# A nanobody against a bacterial response regulator

The target, a bacterial response regulator or one domain of it: MTEKVKILLVEDEAITAMMLESELQDMGYQVYNPIATGEAAVKAGKKYRFDVVLMDIRLAGKMNGIEAAKKILSYYQVPIIFMTGYSEHHIKVQAQALGAAAYLVKPIDSTEIKLIIDGLFGEK

The starting nanobody: QVQLQESGGGLVQAGGSLRLSCAASGITFRIAAVAWYRQTPGKQRERIAIIDSGGNTVYVDSVKGRFTISRDDAKNTMYLQMNSLIPEDTAVYYCNLFTLEDGEWIKFWGRGTQVTVSS

Here is the predicted structure of the unmutated complex.
Amino acid sequence: MTEKVKILLVEDEAITAMMLESELQDMGYQVYNPIATGEAAVKAGKKYRFDVVLMDIRLAGKMNGIEAAKKILSYYQVPIIFMTGYSEHHIKVQAQALGAAAYLVKPIDSTEIKLIIDGLFGEK
Amino acid sequence: QVQLQESGGGLVQAGGSLRLSCAASGITFRIAAVAWYRQTPGKQRERIAIIDSGGNTVYVDSVKGRFTISRDDAKNTMYLQMNSLIPEDTAVYYCNLFTLEDGEWIKFWGRGTQVTVSS
Repeated sequence: MTEKVKILLVEDEAITAMMLESELQDMGYQVYNPIATGEAAVKAGKKYRFDVVLMDIRLAGKMNGIEAAKKILSYYQVPIIFMTGYSEHHIKVQAQALGAAAYLVKPIDSTEIKLIIDGLFGEK
Repeated sequence: QVQLQESGGGLVQAGGSLRLSCAASGITFRIAAVAWYRQTPGKQRERIAIIDSGGNTVYVDSVKGRFTISRDDAKNTMYLQMNSLIPEDTAVYYCNLFTLEDGEWIKFWGRGTQVTVSS
């Protein structure tokens, strides 16, 4: 048996979450039940081990994606791919300071996500 | 306990119309999005339409202009108006609810309703 790459998808926009989950699953990834808040993302990141985190920067709830990523990284190292509806310099700098694997502007191209993940794990 | 009931399926001649309904019971939360899927034997289930709580919609190309998804939140009921039906639309149609609980997206599925389009 081959183990699928395990993805935590954190996205508070319903259509985007629904479409990304479906597209990523069709590519052969194991997508954990999508999450809409930073608080729930931290809880999942503490409870489970993921191979990559797709993190929307603006989220429902009090905690944004940068803050959630910081907390998850305090538990273990995991590649974070940030997603945003609009590119803002201050936010990009914060993402870079965390060592983000990538910083993507919506609408998200799931084939671009696949290329990034392939690069992270040395796959073709 | 959340339950979804699809209705409105059946046999229709090509060129005809059907209106599918999906009634939700046991809902104590706001429905964030609704999708309609369809499946023909031997193929994967295909998402054909989505509508979110703000009224934003997405359709696959094969149904654009012919199908209209809508929702009536007061009745917890979602609809798919299907016009200009063709035999290729023959499938089992499923409704799917996408809702938020404790910061996680939770999905609920209907049992499906058969649509058969004859030539």

The site has two parts. One is a target helix that presents A14, I15, A17, M18, M19, E21 and S22, preceded by the acidic E11, D12 and E13. The other is the target loop from Y32 to T37, with A40 just beyond it. The nanobody meets the helix with its CDRs and framework residue R47, while CDR3 also runs along the loop.

Numbering is sequential along each chain and follows no antibody scheme. All structures and binding outcomes here come from computation, and none has been measured. Each step makes substitutions in the nanobody and is compared with the running best.

## The helix face

Step 1 is D52K in CDR2, where the aspartate rests against target I15. The mutation is predicted to compromise affinity, and the starting design remains the running best. The lysine keeps the I15 contact and forms a salt bridge with target E13, but binder A35 and I50 lose target M18, and binder V58 loses target M19. The new charge pair may not repay the loosened packing along the helix.

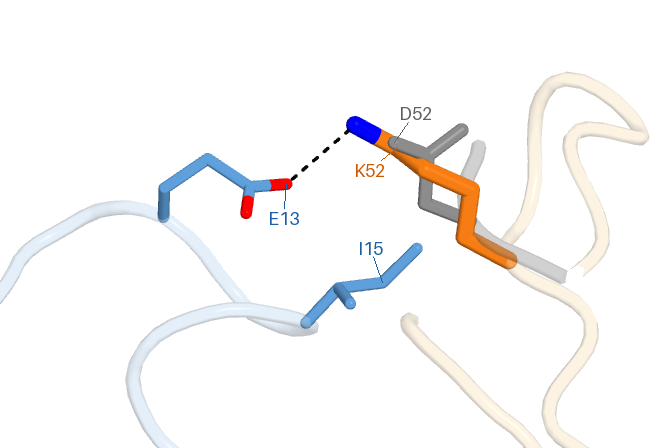
D52K beside target E13 and I15, with the old side chain in gray, the new one in orange and target residues in blue. Each close-up shows one of several predicted models, with close polar atoms joined by dashes; the text follows the consensus of the predictions, so the two can differ.

Step 2 is R30S+F98L. R30 in CDR1 has no lasting contact with the target, while F98 in CDR3 lies against target A14, A17 and M18. The pair strengthens predicted binding and becomes the running best. S30 also makes no steady contact, and L98 keeps only M18. Binder R47 gains a hydrogen bond to the backbone of target M18, while binder A35 loses M18 and I50 loses target M19. These mixed changes do not explain the gain, and neither substitution can be credited alone.

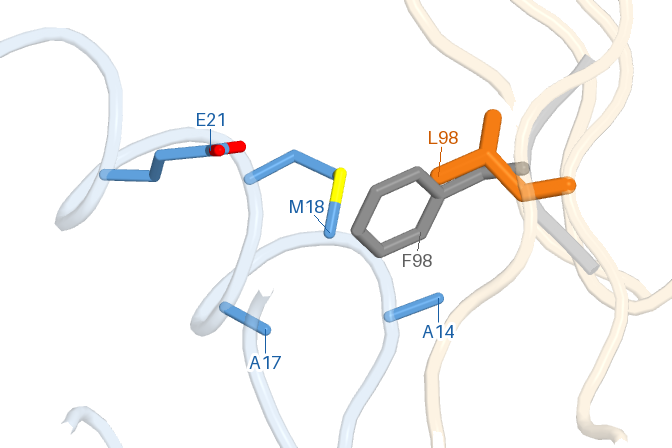
F98L with target A14, A17, M18 and E21.

Step 3 is L98M+D102T, both in CDR3. The leucine sits on target M18, and the aspartate only grazes target A40. This variant's computed affinity sinks below the running best, so it is set aside. M98 reaches target A14 as well as M18, and T102 stays at the fringe. Binder A35 regains M18, but R47 loses its backbone hydrogen bond there. The flexibility of methionine could be a cost, though the threonine may equally be responsible.

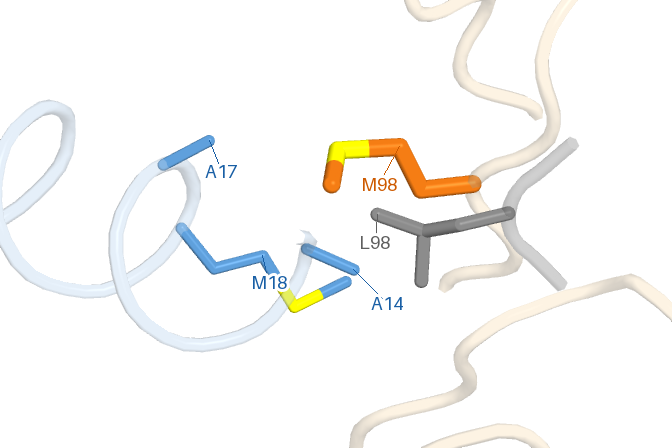
L98M with target A14, A17 and M18.

## Between the helix and the loop

Step 4 is W105N in CDR3. The tryptophan spans both parts of the site, touching target D12, E13, A14, A17, M18, P34 and A36. Its side chain hydrogen-bonds to the backbone of target E11, and its backbone bonds to target N33 and P34. In the model, the substitution hurts binding badly and is dropped. Asparagine retains only P34, through packing and hydrogen bonds, and binder L100 loses target A36. Contacts gained elsewhere do not compensate. A small polar side chain probably cannot fill the space that a broad ring covers between helix and loop.

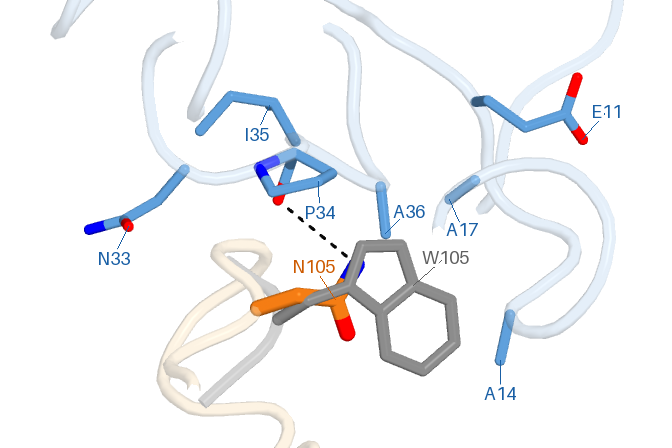
W105N with target E11, A14, A17, N33, P34, I35 and A36.

Step 5 is N56P+E104P. N56 in CDR2 brushes target I15, and E104 in CDR3 leans on target I35. The double mutation lowers predicted affinity and is not kept. P56 remains marginal, while P104 gives up the packing on I35 and only skims target N33, P34, I35 and A40. Proline restricts the backbone, which may be awkward between binder G103 and W105, both of which hydrogen-bond to the target's main chain. The share due to each proline is unknown.

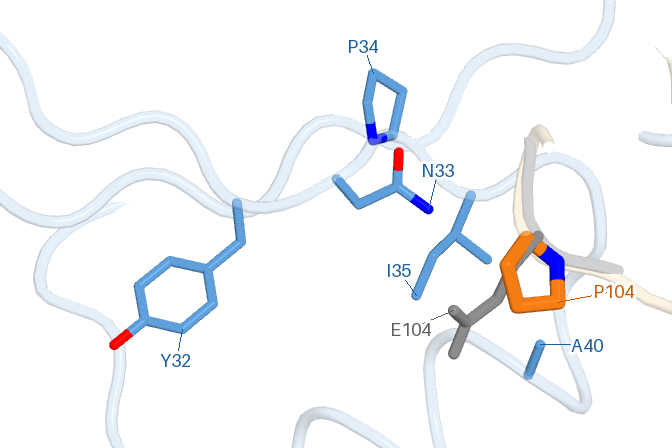
E104P with target Y32, N33, P34, I35 and A40.

Step 6 is I50M+I106Y. I50 in CDR2 sits against target I15 and M18, and I106 in CDR3 is only just in touch with target N33. Together they weaken modelled binding, and the running best stands. M50 meets the same two residues, and Y106 gains no firmer hold on N33. The contacts offer no explanation, although a branched isoleucine may fit the helix more snugly than a flexible methionine.

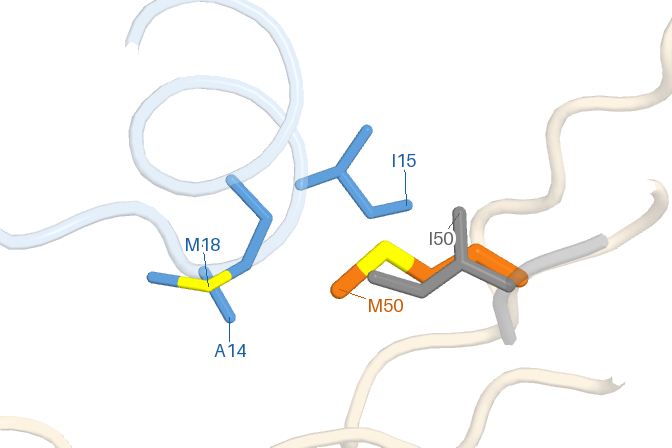
I50M with target A14, I15 and M18.

Step 7 is K107H in CDR3. The lysine lies against target M18 and forms a salt bridge with target E21. The variant's expected affinity stays about level with the running best, and it is not adopted at this step. Histidine packs against E21 and hydrogen-bonds to it. Binder A35 picks up M18, while R47 loses its bond to the M18 backbone and W105 loses its bond to target N33. A polar partner for E21 appears to serve about as well as a full positive charge.

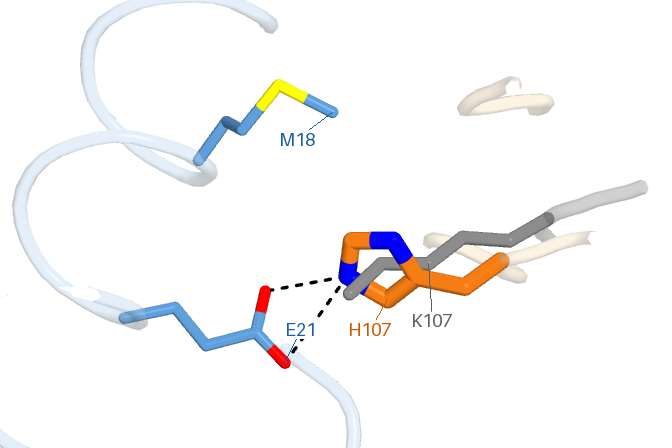
K107H with target M18 and E21.

Step 8 is D102E, at the CDR3 position that grazes target A40. The substitution seems not to matter for predicted binding, so D102 stays. Glutamate reaches A40 just as faintly. It keeps the charge, and its extra length presumably extends into solvent.

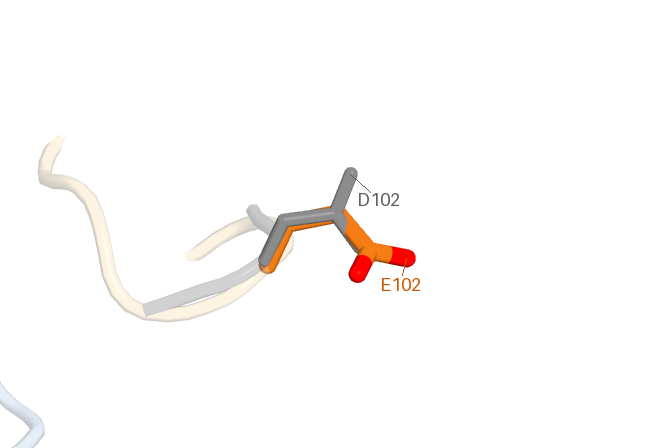
D102E, with no target residue close enough to be drawn.

Step 9 is L98F+W105Y. The leucine touches target M18, and the tryptophan makes its broad contact from target E11 across to P34 and A36. The double mutation roughly spares computed affinity and is not carried forward. F98 covers target A17, M18 and P34. Y105 hydrogen-bonds to the backbone of target D12 instead of E11, keeps the backbone bond to P34, and rests on A14, A17, P34 and A36. Binder E104 gains target Y32 and N33, while L100 loses A36. Tyrosine seems to preserve much of the ring packing that asparagine cannot, though the larger residue at 98 may be offsetting a loss.

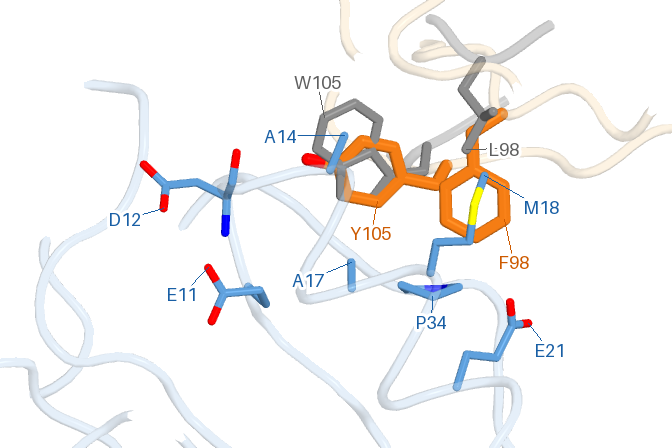
W105Y and L98F with target E11, D12, A14, A17, M18, E21 and P34.

## The patch around target M18

Step 10 is L98G, which removes the side chain lying on target M18. It greatly weakens predicted binding and is discarded. Glycine makes no lasting contact. Binder R47 also loses its hydrogen bonds to target S22 and the M18 backbone, pairing with target E23 instead. Leucine, methionine and phenylalanine all cover M18, so the likely cost is a gap in the hydrophobic centre of the interface, perhaps with a looser CDR3.

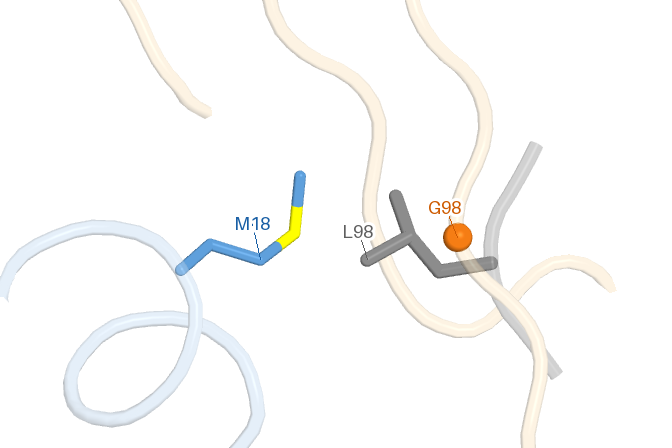
L98G with target M18.

Step 11 is A33L in CDR1, where the alanine scarcely reaches target A14. The variant's modelled affinity falls below the running best, and A33 stays. Leucine packs against target A14, I15 and M18, but binder R47 loses its hydrogen bonds to M18 and S22, and V58 loses target M19. The added bulk may wedge the helix away from its other partners.

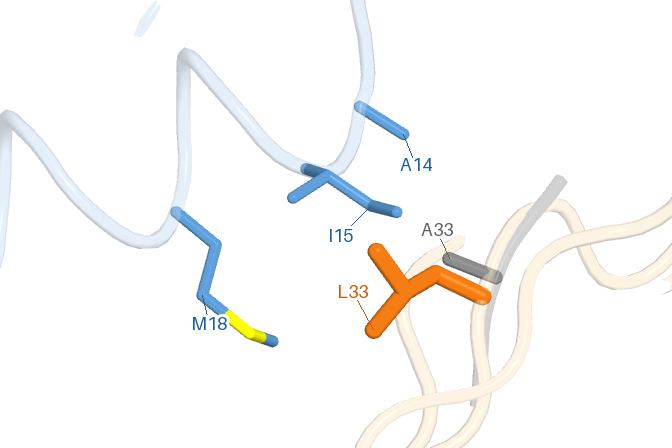
A33L with target A14, I15 and M18.

## The edges of the site

Step 12 is E104F, replacing the glutamate that leans on target I35. The substitution is predicted to hurt binding severely and is dropped. Phenylalanine keeps I35 and adds target A40, so the contacts do not account for the loss. This position may prefer a flexible polar side chain, which would also fit the result with proline.

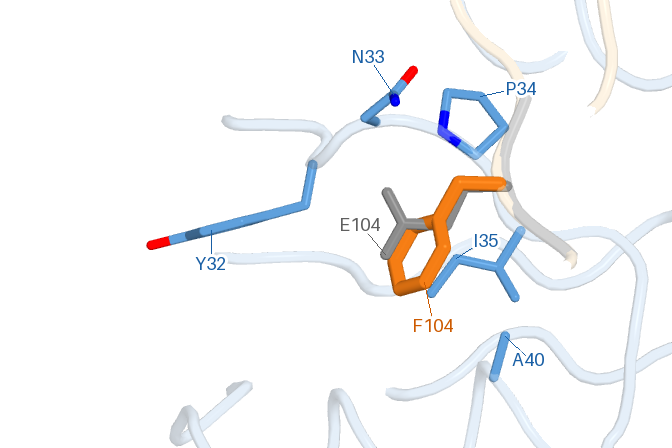
E104F with target Y32, N33, P34, I35 and A40.

Step 13 is D52I, again changing the aspartate against target I15. The mutation sharply compromises expected affinity and is not kept. Isoleucine still touches I15, but binder R47 loses its hydrogen bond to target S22, and V58 loses target M19. Both lysine and isoleucine disturb contacts farther along the helix, suggesting that the short aspartate helps CDR2 sit properly.

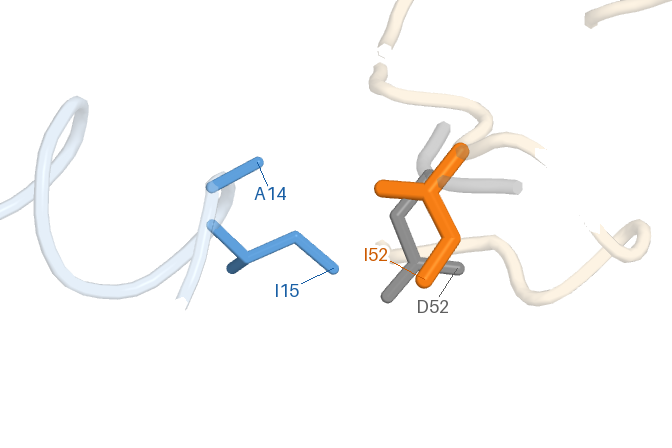
D52I with target A14 and I15.

Step 14 is E101I in CDR3, where the glutamate has no steady partner on the target. It strengthens predicted binding and joins the running best. Isoleucine has no steady partner either, so direct contacts do not explain the gain. Removing a negative charge near an acidic target could help, as could a change in the loop's preferred shape.

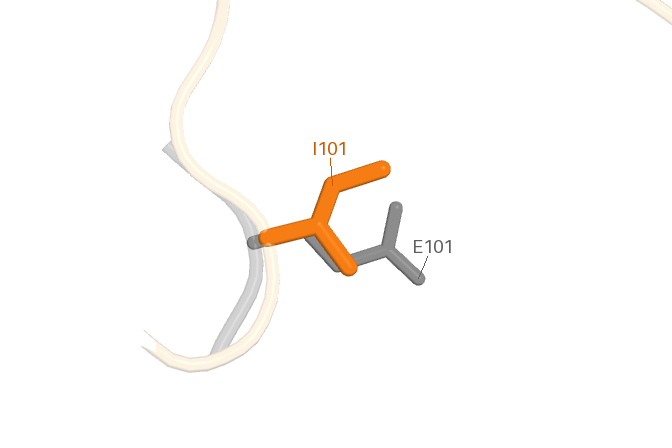
E101I, with no target residue close enough to be drawn.

Step 15 is L98F+K107H. In the running best, L98 touches target A14 and M18, while K107 lies on M18 and forms a salt bridge with target E21. The variant's computed affinity rises above the running best, and both substitutions are kept. F98 adds target A17, and H107 stays on M18 and hydrogen-bonds to E21. Binder A35 gains M18, I50 gains target M19, and E104 hydrogen-bonds to target Y32, while W105 loses its backbone bond to target N33. Fuller coverage of the helix is a plausible reason. K107H alone is about neutral before E101I, but neither substitution is isolated in this background.

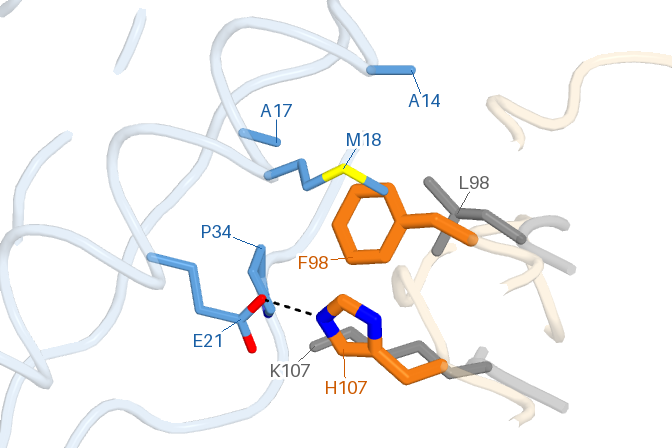
L98F and K107H with target A14, A17, M18, E21 and P34.

## The whole interface

The best design overall is the one from step 15: QVQLQESGGGLVQAGGSLRLSCAASGITFSIAAVAWYRQTPGKQRERIAIIDSGGNTVYVDSVKGRFTISRDDAKNTMYLQMNSLIPEDTAVYYCNLFTLIDGEWIHFWGRGTQVTVSS

It differs from the start by R30S+E101I+K107H, with position 98 back to phenylalanine. Its predicted binding is far better than that of the starting design, and its interface is modelled with confidence.

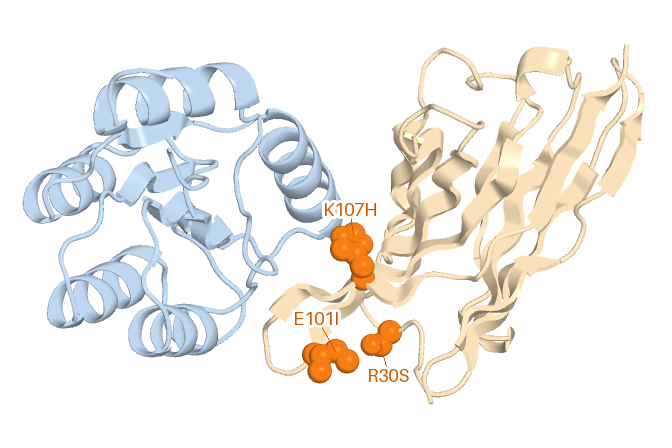
The final complex, with the target in pale blue, the binder in pale orange and the side chains that differ from the start as orange spheres.

The predictions favor a binder that covers the hydrophobic helix face and pairs its backbone with the target loop. Binder position 105 wants a large aromatic ring between target A14, A17, P34 and A36: tryptophan, or possibly tyrosine alongside F98. Position 98 wants a substantial hydrophobic side chain on target M18, with phenylalanine in the best design. Binder I50 and V58 cover target I15, R47 hydrogen-bonds to target S22, and G103 and W105 bond to the loop's backbone.

Around that core, the predictions favor histidine or lysine at binder 107 facing target E21, and glutamate at 104 beside target Y32 and I35. They favor aspartate at 52, despite the like charge of target E13 nearby, and isoleucine over glutamate at 101. Position 102 accepts either acid. They disfavor a small side chain at 98 or 105, added bulk at 33, lysine or isoleucine at 52, and phenylalanine at 104. The pairs N56P+E104P, I50M+I106Y and L98M+D102T are also best avoided. On this target, a new contact is of little predicted value if it comes with a looser hold on the rest of the helix.